Designing a nanobody against a Variovorax monooxygenase

The target is an antibiotic biosynthesis monooxygenase from an unclassified Variovorax.

Target sequence: MTKRNTEKILRTYGFWILSSLRDECREFLEATTLKELIGSPGNLRSVALFRDQEDGTVEVVIMALWDSMDSVKAFLGKQDLRKPRIDPTIDAKLFDREPYVRQYSLSDPDALALIPPSWR

Starting nanobody, numbered sequentially along the chain: QVQLQESGGGLVQPGGSLRLSCAASGRGSGGYRSSWFRQAPGKEREFVAVANWNRGITFYADSVQGRFTVSRDDAKNTVYLQMNSLKPEDTAVYYCAIRVRDEYGGPLRYWGQGTQVTVSS

Predicted complex (target, then binder):
Amino acid sequence: MTKRNTEKILRTYGFWILSSLRDECREFLEATTLKELIGSPGNLRSVALFRDQEDGTVEVVIMALWDSMDSVKAFLGKQDLRKPRIDPTIDAKLFDREPYVRQYSLSDPDALALIPPSWR
Amino acid sequence: QVQLQESGGGLVQPGGSLRLSCAASGRGSGGYRSSWFRQAPGKEREFVAVANWNRGITFYADSVQGRFTVSRDDAKNTVYLQMNSLKPEDTAVYYCAIRVRDEYGGPLRYWGQGTQVTVSS
């Protein structure tokens, strides 16, 4: 309970796009979604991960690392913690997407030592 | 567990048509994504088509666009590949694959054993 507000929180959301949209998607996320996340109080690091698949699609995962649950709540406001915040222009171009955001609490403060310094 | 069986392959003349079937048995609720691949002798496996049935999106390789159509019969848990205007370069073993989603996971992929399509020249 009370220590949950001091635990670092990792949130992830995955979706799939057609390979032809890979560069457009990256540029959009860097200019909008990632910029908003990185600029938010308590956001330690946010990145988008891209994985090519055999079927002409690309899996995209947005990861956001937060210093506390309080910072997550401040960012989301009244929004449901489980639901993704999807820009309508991106949603219209998605081949597929996860229904919910995944959230993890870091139980070991040193777990971030396994992450590249530039990502921490 | 999901098992896939392709059928409908055979010998056809150039310009002809074939309809491949991919029947799934076992748990069918997770088969919301369907894919077709092909592999010609001495070549690497190549993508043919992919469909997300829940979102109504279908994507085709450039080499088959406009000639091939993927469809699904939900009641039979069967996916089809309609191949029209066939060319000798379409000769290959055709494989279907489905992806299922666990609650939070990446897709699982199950493959059929393949069905031979031969377009004589």

All structures and binding effects here are computed rather than measured, so they may be mistaken.

Is Ser35→Tyr, in the nanobody's CDR1, likely to harm binding? Yes, it is likely harmful. Ser35 only grazes the target's Asp55, and with tyrosine the nanobody cannot be placed reliably on the target. There may be too little room for a ring.

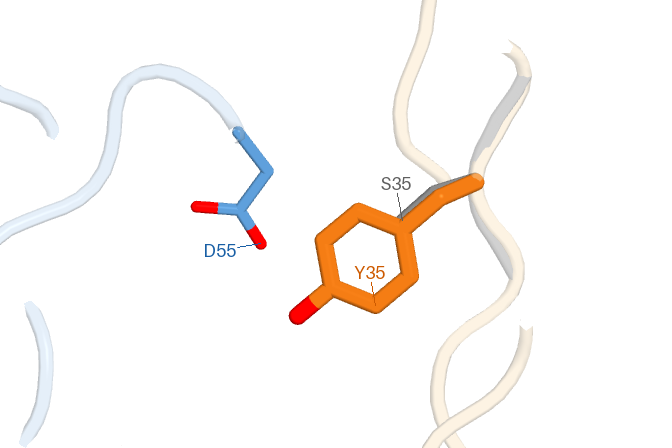
Ser35→Tyr laid onto the parent's pose near target Asp55, with the old side chain gray, the new one orange and the target blue. Dashes in these pictures mark polar contacts in a single prediction; only those that persist from model to model count as bonds in the text.

True or false: the Ser35→Met candidate binds less tightly than the parent sequence, meaning the best design so far. True, it is predicted to bind less tightly. Again no dependable pose emerges, suggesting that even a flexible side chain can be too large here.

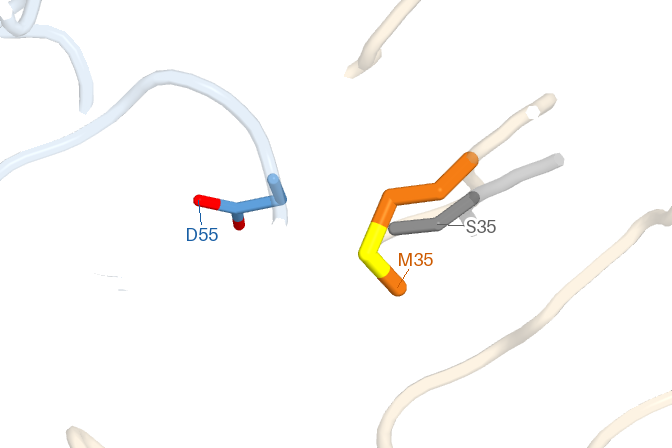
Ser35→Met beside target Asp55.

What is the net effect of Tyr104→Val in CDR3? Essentially none is predicted, and the parent sequence stays. Tyr104 rests against the target's Arg102 and hydrogen-bonds to it through its own backbone. Valine makes no lasting contact, so those interactions appear dispensable.

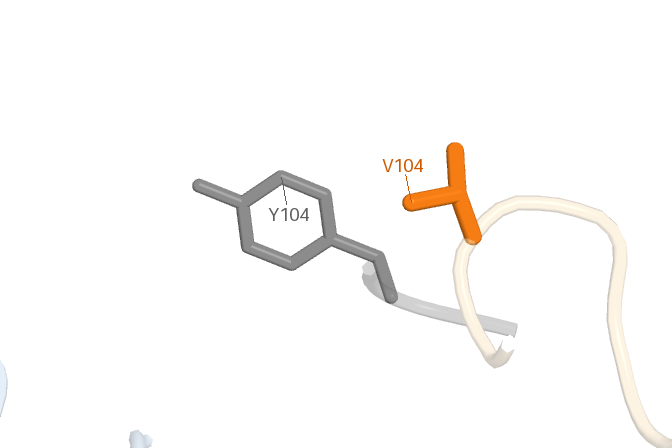
Tyr104→Val, with the parent laid onto the new pose.

True or false: Val50→Tyr in CDR2 strengthens binding. False; predicted binding gets weaker. Val50 sits against the target's Asp55 and Phe95, whereas the tyrosine candidate has no trustworthy pose, perhaps because the ring crowds that space.

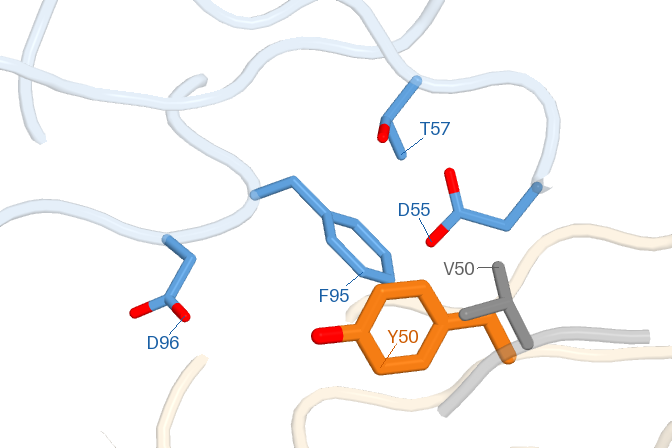
Val50→Tyr among target Asp55, Thr57, Phe95 and Asp96.

Is Val50→Leu likely to harm binding? No, it is likely neutral, and valine stays. Leucine keeps the contacts with the target's Asp55 and Phe95, so a little extra bulk seems tolerable. Elsewhere, the nanobody's Tyr104 loses its hydrogen bond to target Arg102, and its Arg109 loses a salt bridge with target Glu54.

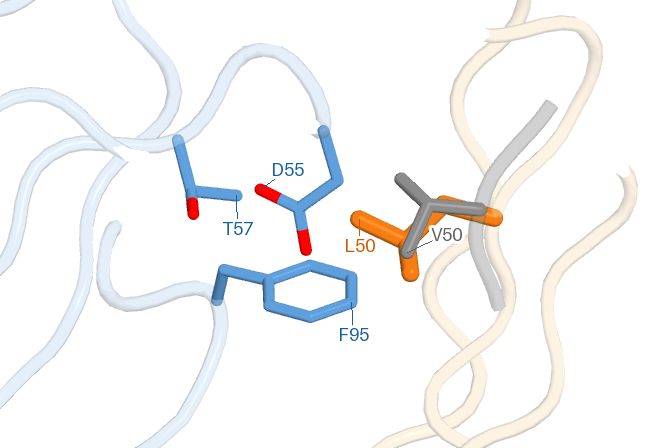
Val50→Leu among target Asp55, Thr57 and Phe95.

True or false: the candidate with Arg101→Phe in CDR3 binds less tightly than the parent sequence. False; it is predicted to bind far more tightly and becomes the new parent. Arginine forms a salt bridge with the target's Asp96, while phenylalanine lies against its Trp16, Glu98 and Pro99. Covering the tryptophan and proline rings plausibly brings more than a charge pair that competes with water. The backbone hydrogen bond to target Arg102 also passes from the nanobody's Tyr104 to Gly105.

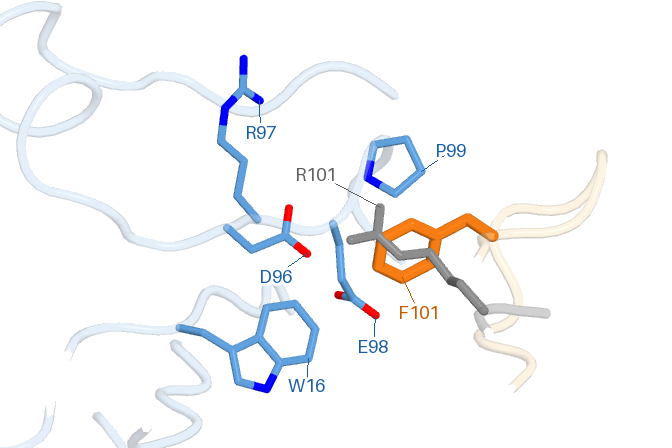
Arg101→Phe with target Trp16 and Asp96 through Pro99.

What is the net effect of Arg33→Met in CDR1? A predicted loss in binding. Arg33 leans on the target's Trp16 and Phe95 and forms salt bridges with its Asp55 and Asp96. Methionine touches Phe95 and Asp96 but leaves Trp16 and offers the acids no positive charge, which probably explains the loss.

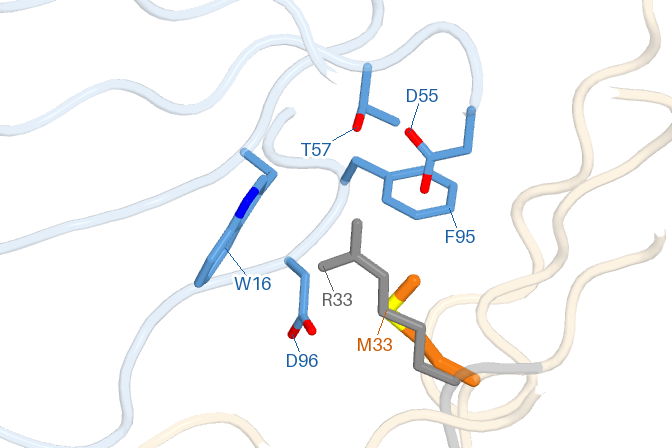
Arg33→Met among target Trp16, Asp55, Phe95 and Asp96.

True or false: Phe59→Asn in CDR2 strengthens binding. False; modelled binding is essentially unchanged, and phenylalanine stays. Its ring meets the target's Leu18 and Gly56. Asparagine keeps the Leu18 contact while the nanobody's Phe47 picks up Gly56, so the ring seems unnecessary.

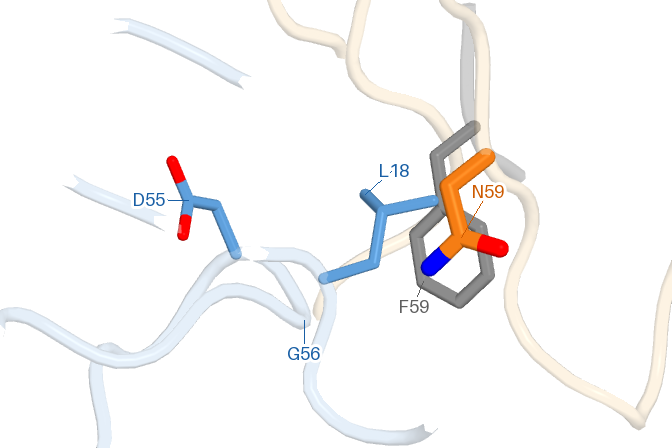
Phe59→Asn near target Leu18, Asp55 and Gly56.

Are Val50→Pro and Phe59→Tyr in CDR2, together with Phe101→Trp in CDR3, likely to harm binding? Yes, they are likely very harmful. The original residues contact the target's Asp55 and Phe95, Leu18 and Gly56, and Trp16 patch, respectively, but the candidate has no reliable pose. Proline might distort the backbone, or the larger rings might not fit; no single change can be blamed.

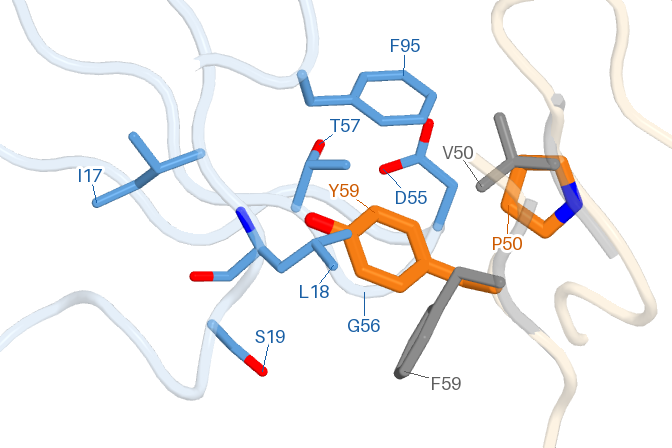
Phe59→Tyr and Val50→Pro laid onto the parent's pose near target Leu18, Asp55, Gly56 and Phe95.

True or false: the candidate with Gly106→Asn in CDR3 binds less tightly than the parent sequence. False; it is predicted to bind more tightly, and the change is carried forward. Glycine only brushes the target's Arg102, whereas asparagine hydrogen-bonds to it. An amide oxygen is a good partner for arginine, which may account for the gain.

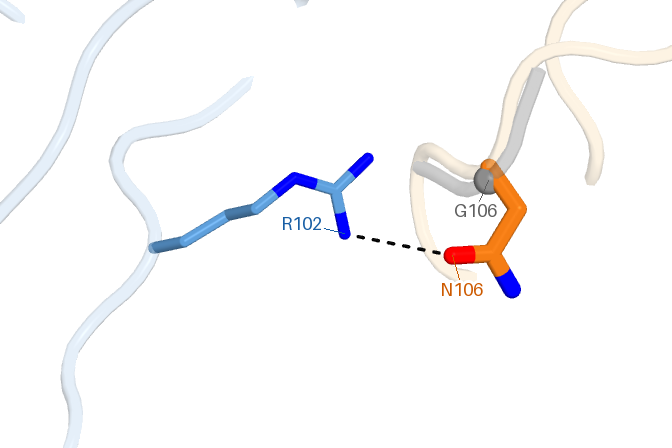
Gly106→Asn beside target Arg102.

What is the net effect of Ser34→Ala in CDR1? A net loss in computed binding. Neither residue holds a contact with the target, but the nanobody's Tyr32 lets go of target Asp96, and its Arg33 comes away from target Trp16. The serine may help position its neighbours in this parent sequence.

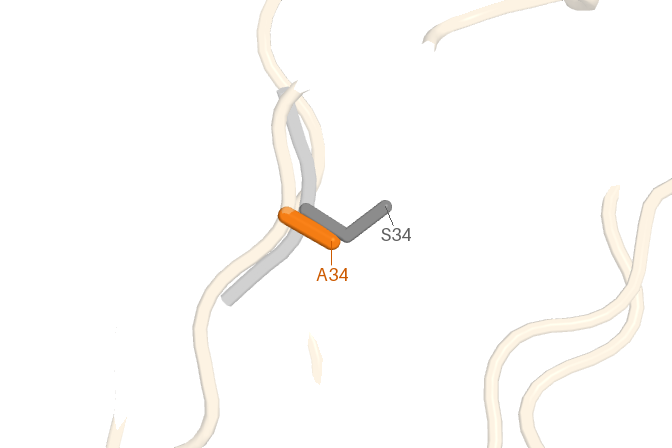
Ser34→Ala, with no target residue close enough to draw.

True or false: Gly28→Leu in CDR1, with Arg99→Gly and Arg109→Asp in CDR3, strengthens binding. False; binding is predicted to weaken. Position 28 has no lasting target contact either way. Gly99 gives up arginine's contact with the target's Trp16, and Asp109 cannot keep the salt bridge to its Glu54. The nanobody's Tyr32 and Arg33 lose contacts too. Removing positive charge near an acidic surface is a plausible cause, though the changes are not separated.

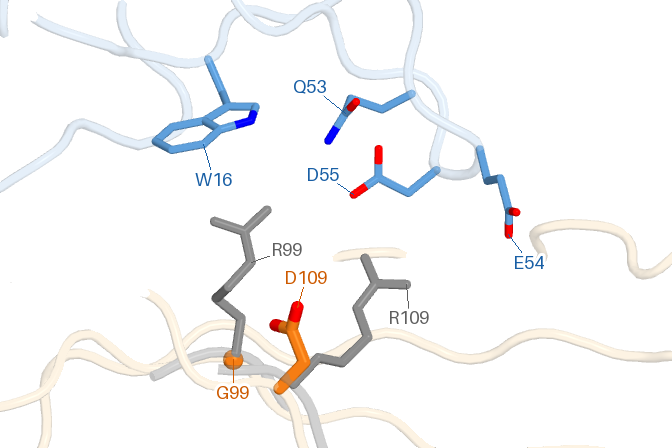
Arg99→Gly and Arg109→Asp with target Trp16, Gln53, Glu54 and Asp55.

Is combining Arg55→Ser in CDR2 with Phe101→Pro and Arg109→Gly in CDR3 likely to harm binding? Yes, a large loss is predicted. In the parent sequence, Arg55 pairs with the target's Asp91 and hydrogen-bonds to its backbone at Asp91 and Leu94, Phe101 covers its Trp16 patch, and Arg109 pairs with its Glu54. The candidate cannot be positioned with confidence, probably because so much is removed at once.

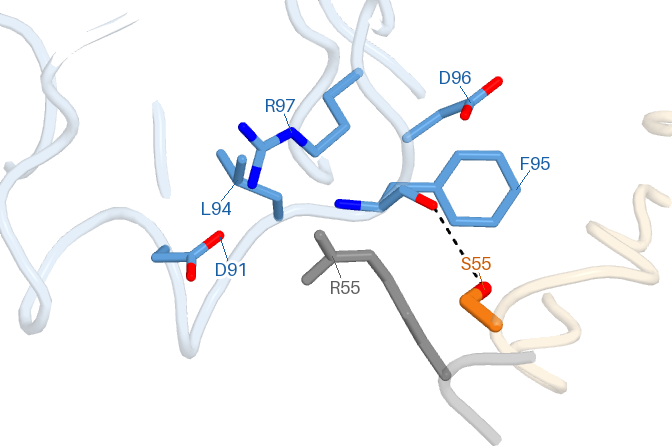
Arg55→Ser near target Asp91 and Leu94 through Arg97.

True or false: the candidate with Gly28→Ile and Ser34→Ala in CDR1 and Tyr104→Arg in CDR3 binds less tightly than the parent sequence. False; it is predicted to bind more tightly, and all three changes are kept. Positions 28 and 34 still make no lasting target contact. Tyr104 skims the target's Tyr100, and Arg104 merely skims that residue and target Arg82.

Elsewhere, the nanobody's Arg55, Ile57 and Phe101 gain contacts with target Phe95, Leu18 and Arg97, respectively, while its Tyr32 and Asn106 lose their hydrogen bonds to the target. These shifts do not clearly explain the gain. Since Ser34→Ala is unfavorable alone, the other changes presumably offset or alter its effect.

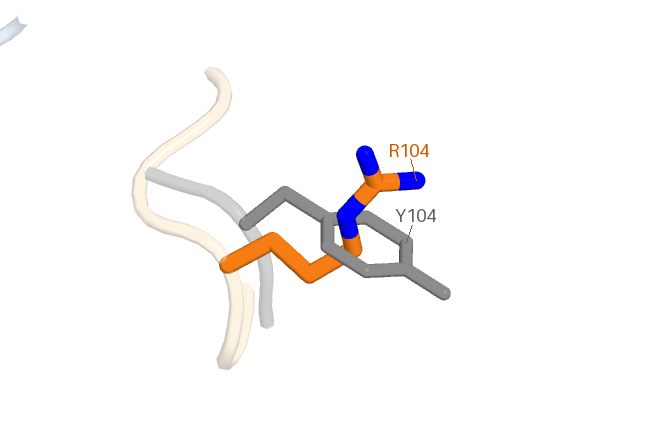
Tyr104→Arg, with no target residue close enough to draw.

What is the net effect of Arg99→Lys in CDR3? A large predicted loss. Arg99 lies against the target's Trp16 and forms a salt bridge with its Asp96, while lysine scarcely reaches either. The charge is unchanged, so arginine's length and flat guanidinium group seem to matter.

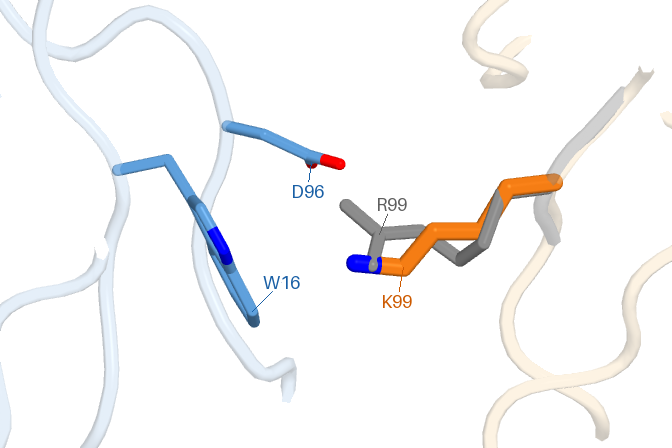
Arg99→Lys beside target Trp16 and Asp96.

True or false: Arg33→Gln in CDR1 strengthens binding. False; modelled binding gets much weaker. Glutamine retains contact with the target's Phe95 but loses Trp16, the salt bridges to Asp55 and Asp96, and a hydrogen bond to Thr57. As with methionine, a neutral side chain appears unable to replace arginine between these acids.

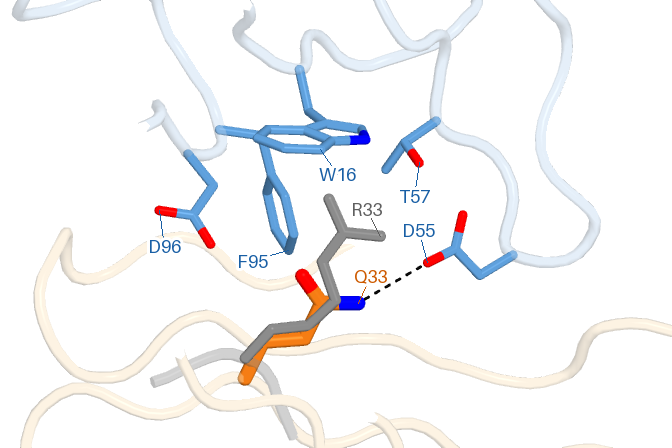
Arg33→Gln among target Trp16, Asp55, Thr57, Phe95 and Asp96.

Are Asn52→Glu and Arg55→Gln in CDR2, with Asn106→Ser in CDR3, likely to harm binding? Yes, they are likely very harmful. Glu52 loses asparagine's hydrogen bond to the backbone of target Phe95 and brings a negative charge against target Asp96. Gln55 hydrogen-bonds to the backbone of target Leu94 but forfeits the salt bridge with target Asp91. Position 106 hardly touches target Arg102 either way. Poorer charge matching in CDR2 is a reasonable explanation, although no change is tested alone.

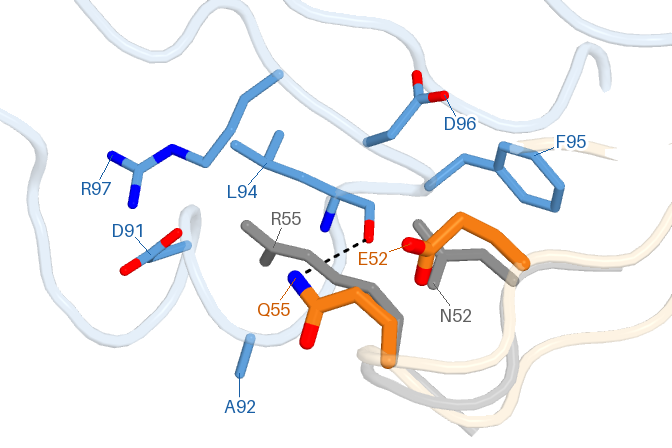
Arg55→Gln and Asn52→Glu near target Asp91, Leu94, Phe95 and Asp96.

True or false: Phe59→Asn, made in the current parent sequence, loosens binding. False; predicted binding is roughly equal, and the change is not adopted. This CDR2 position again keeps its contact with target Leu18 and gives up target Gly56 at no apparent cost.

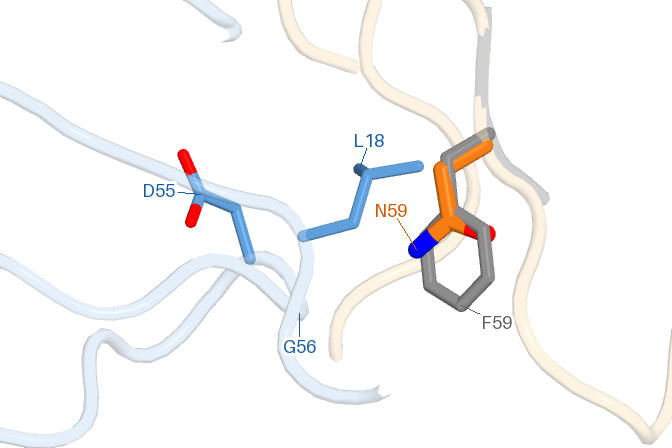
Phe59→Asn beside target Leu18, Asp55 and Gly56.

The best design overall carries Gly28→Ile, Ser34→Ala, Arg101→Phe, Tyr104→Arg and Gly106→Asn. It is predicted to bind far better than the starting nanobody, with a confidently modelled interface.

Final sequence: QVQLQESGGGLVQPGGSLRLSCAASGRISGGYRASWFRQAPGKEREFVAVANWNRGITFYADSVQGRFTVSRDDAKNTVYLQMNSLKPEDTAVYYCAIRVFDERGNPLRYWGQGTQVTVSS

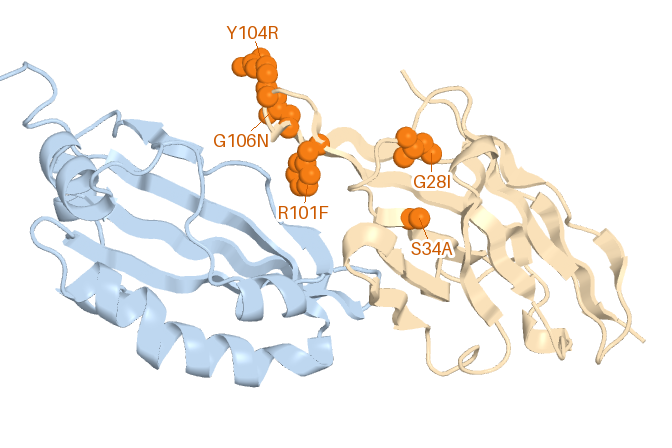
The final complex, with the target pale blue, the nanobody pale orange and the changed side chains as orange spheres.

What does this target want from a binder? The predictions favor arginines where the target's acids sit beside nonpolar side chains. The nanobody's Arg33 spans target Asp55 and Asp96 while touching Trp16 and Phe95, and its Arg99 engages target Trp16 and Asp96 in a way lysine does not. At binder position 101, they strongly favor phenylalanine over arginine, against the target's Trp16 and Pro99.

Around this core, the models support the nanobody's Asn52 and Arg55 along target residues 91 to 95, though those positions are changed only in combinations. Its framework residues Phe37, Arg45 and Phe47 meet target Glu54 and Asp55 but remain untested. Binder position 50 suits a modest aliphatic side chain, and position 59 accepts phenylalanine or asparagine. Asparagine is favored over glycine at 106, although its hydrogen bond does not persist in the final design.

The predictions argue against large side chains at binder position 35, tyrosine at 50, replacing Arg33 or Arg99, and combinations that strip positive charge from the face meeting the target's acids.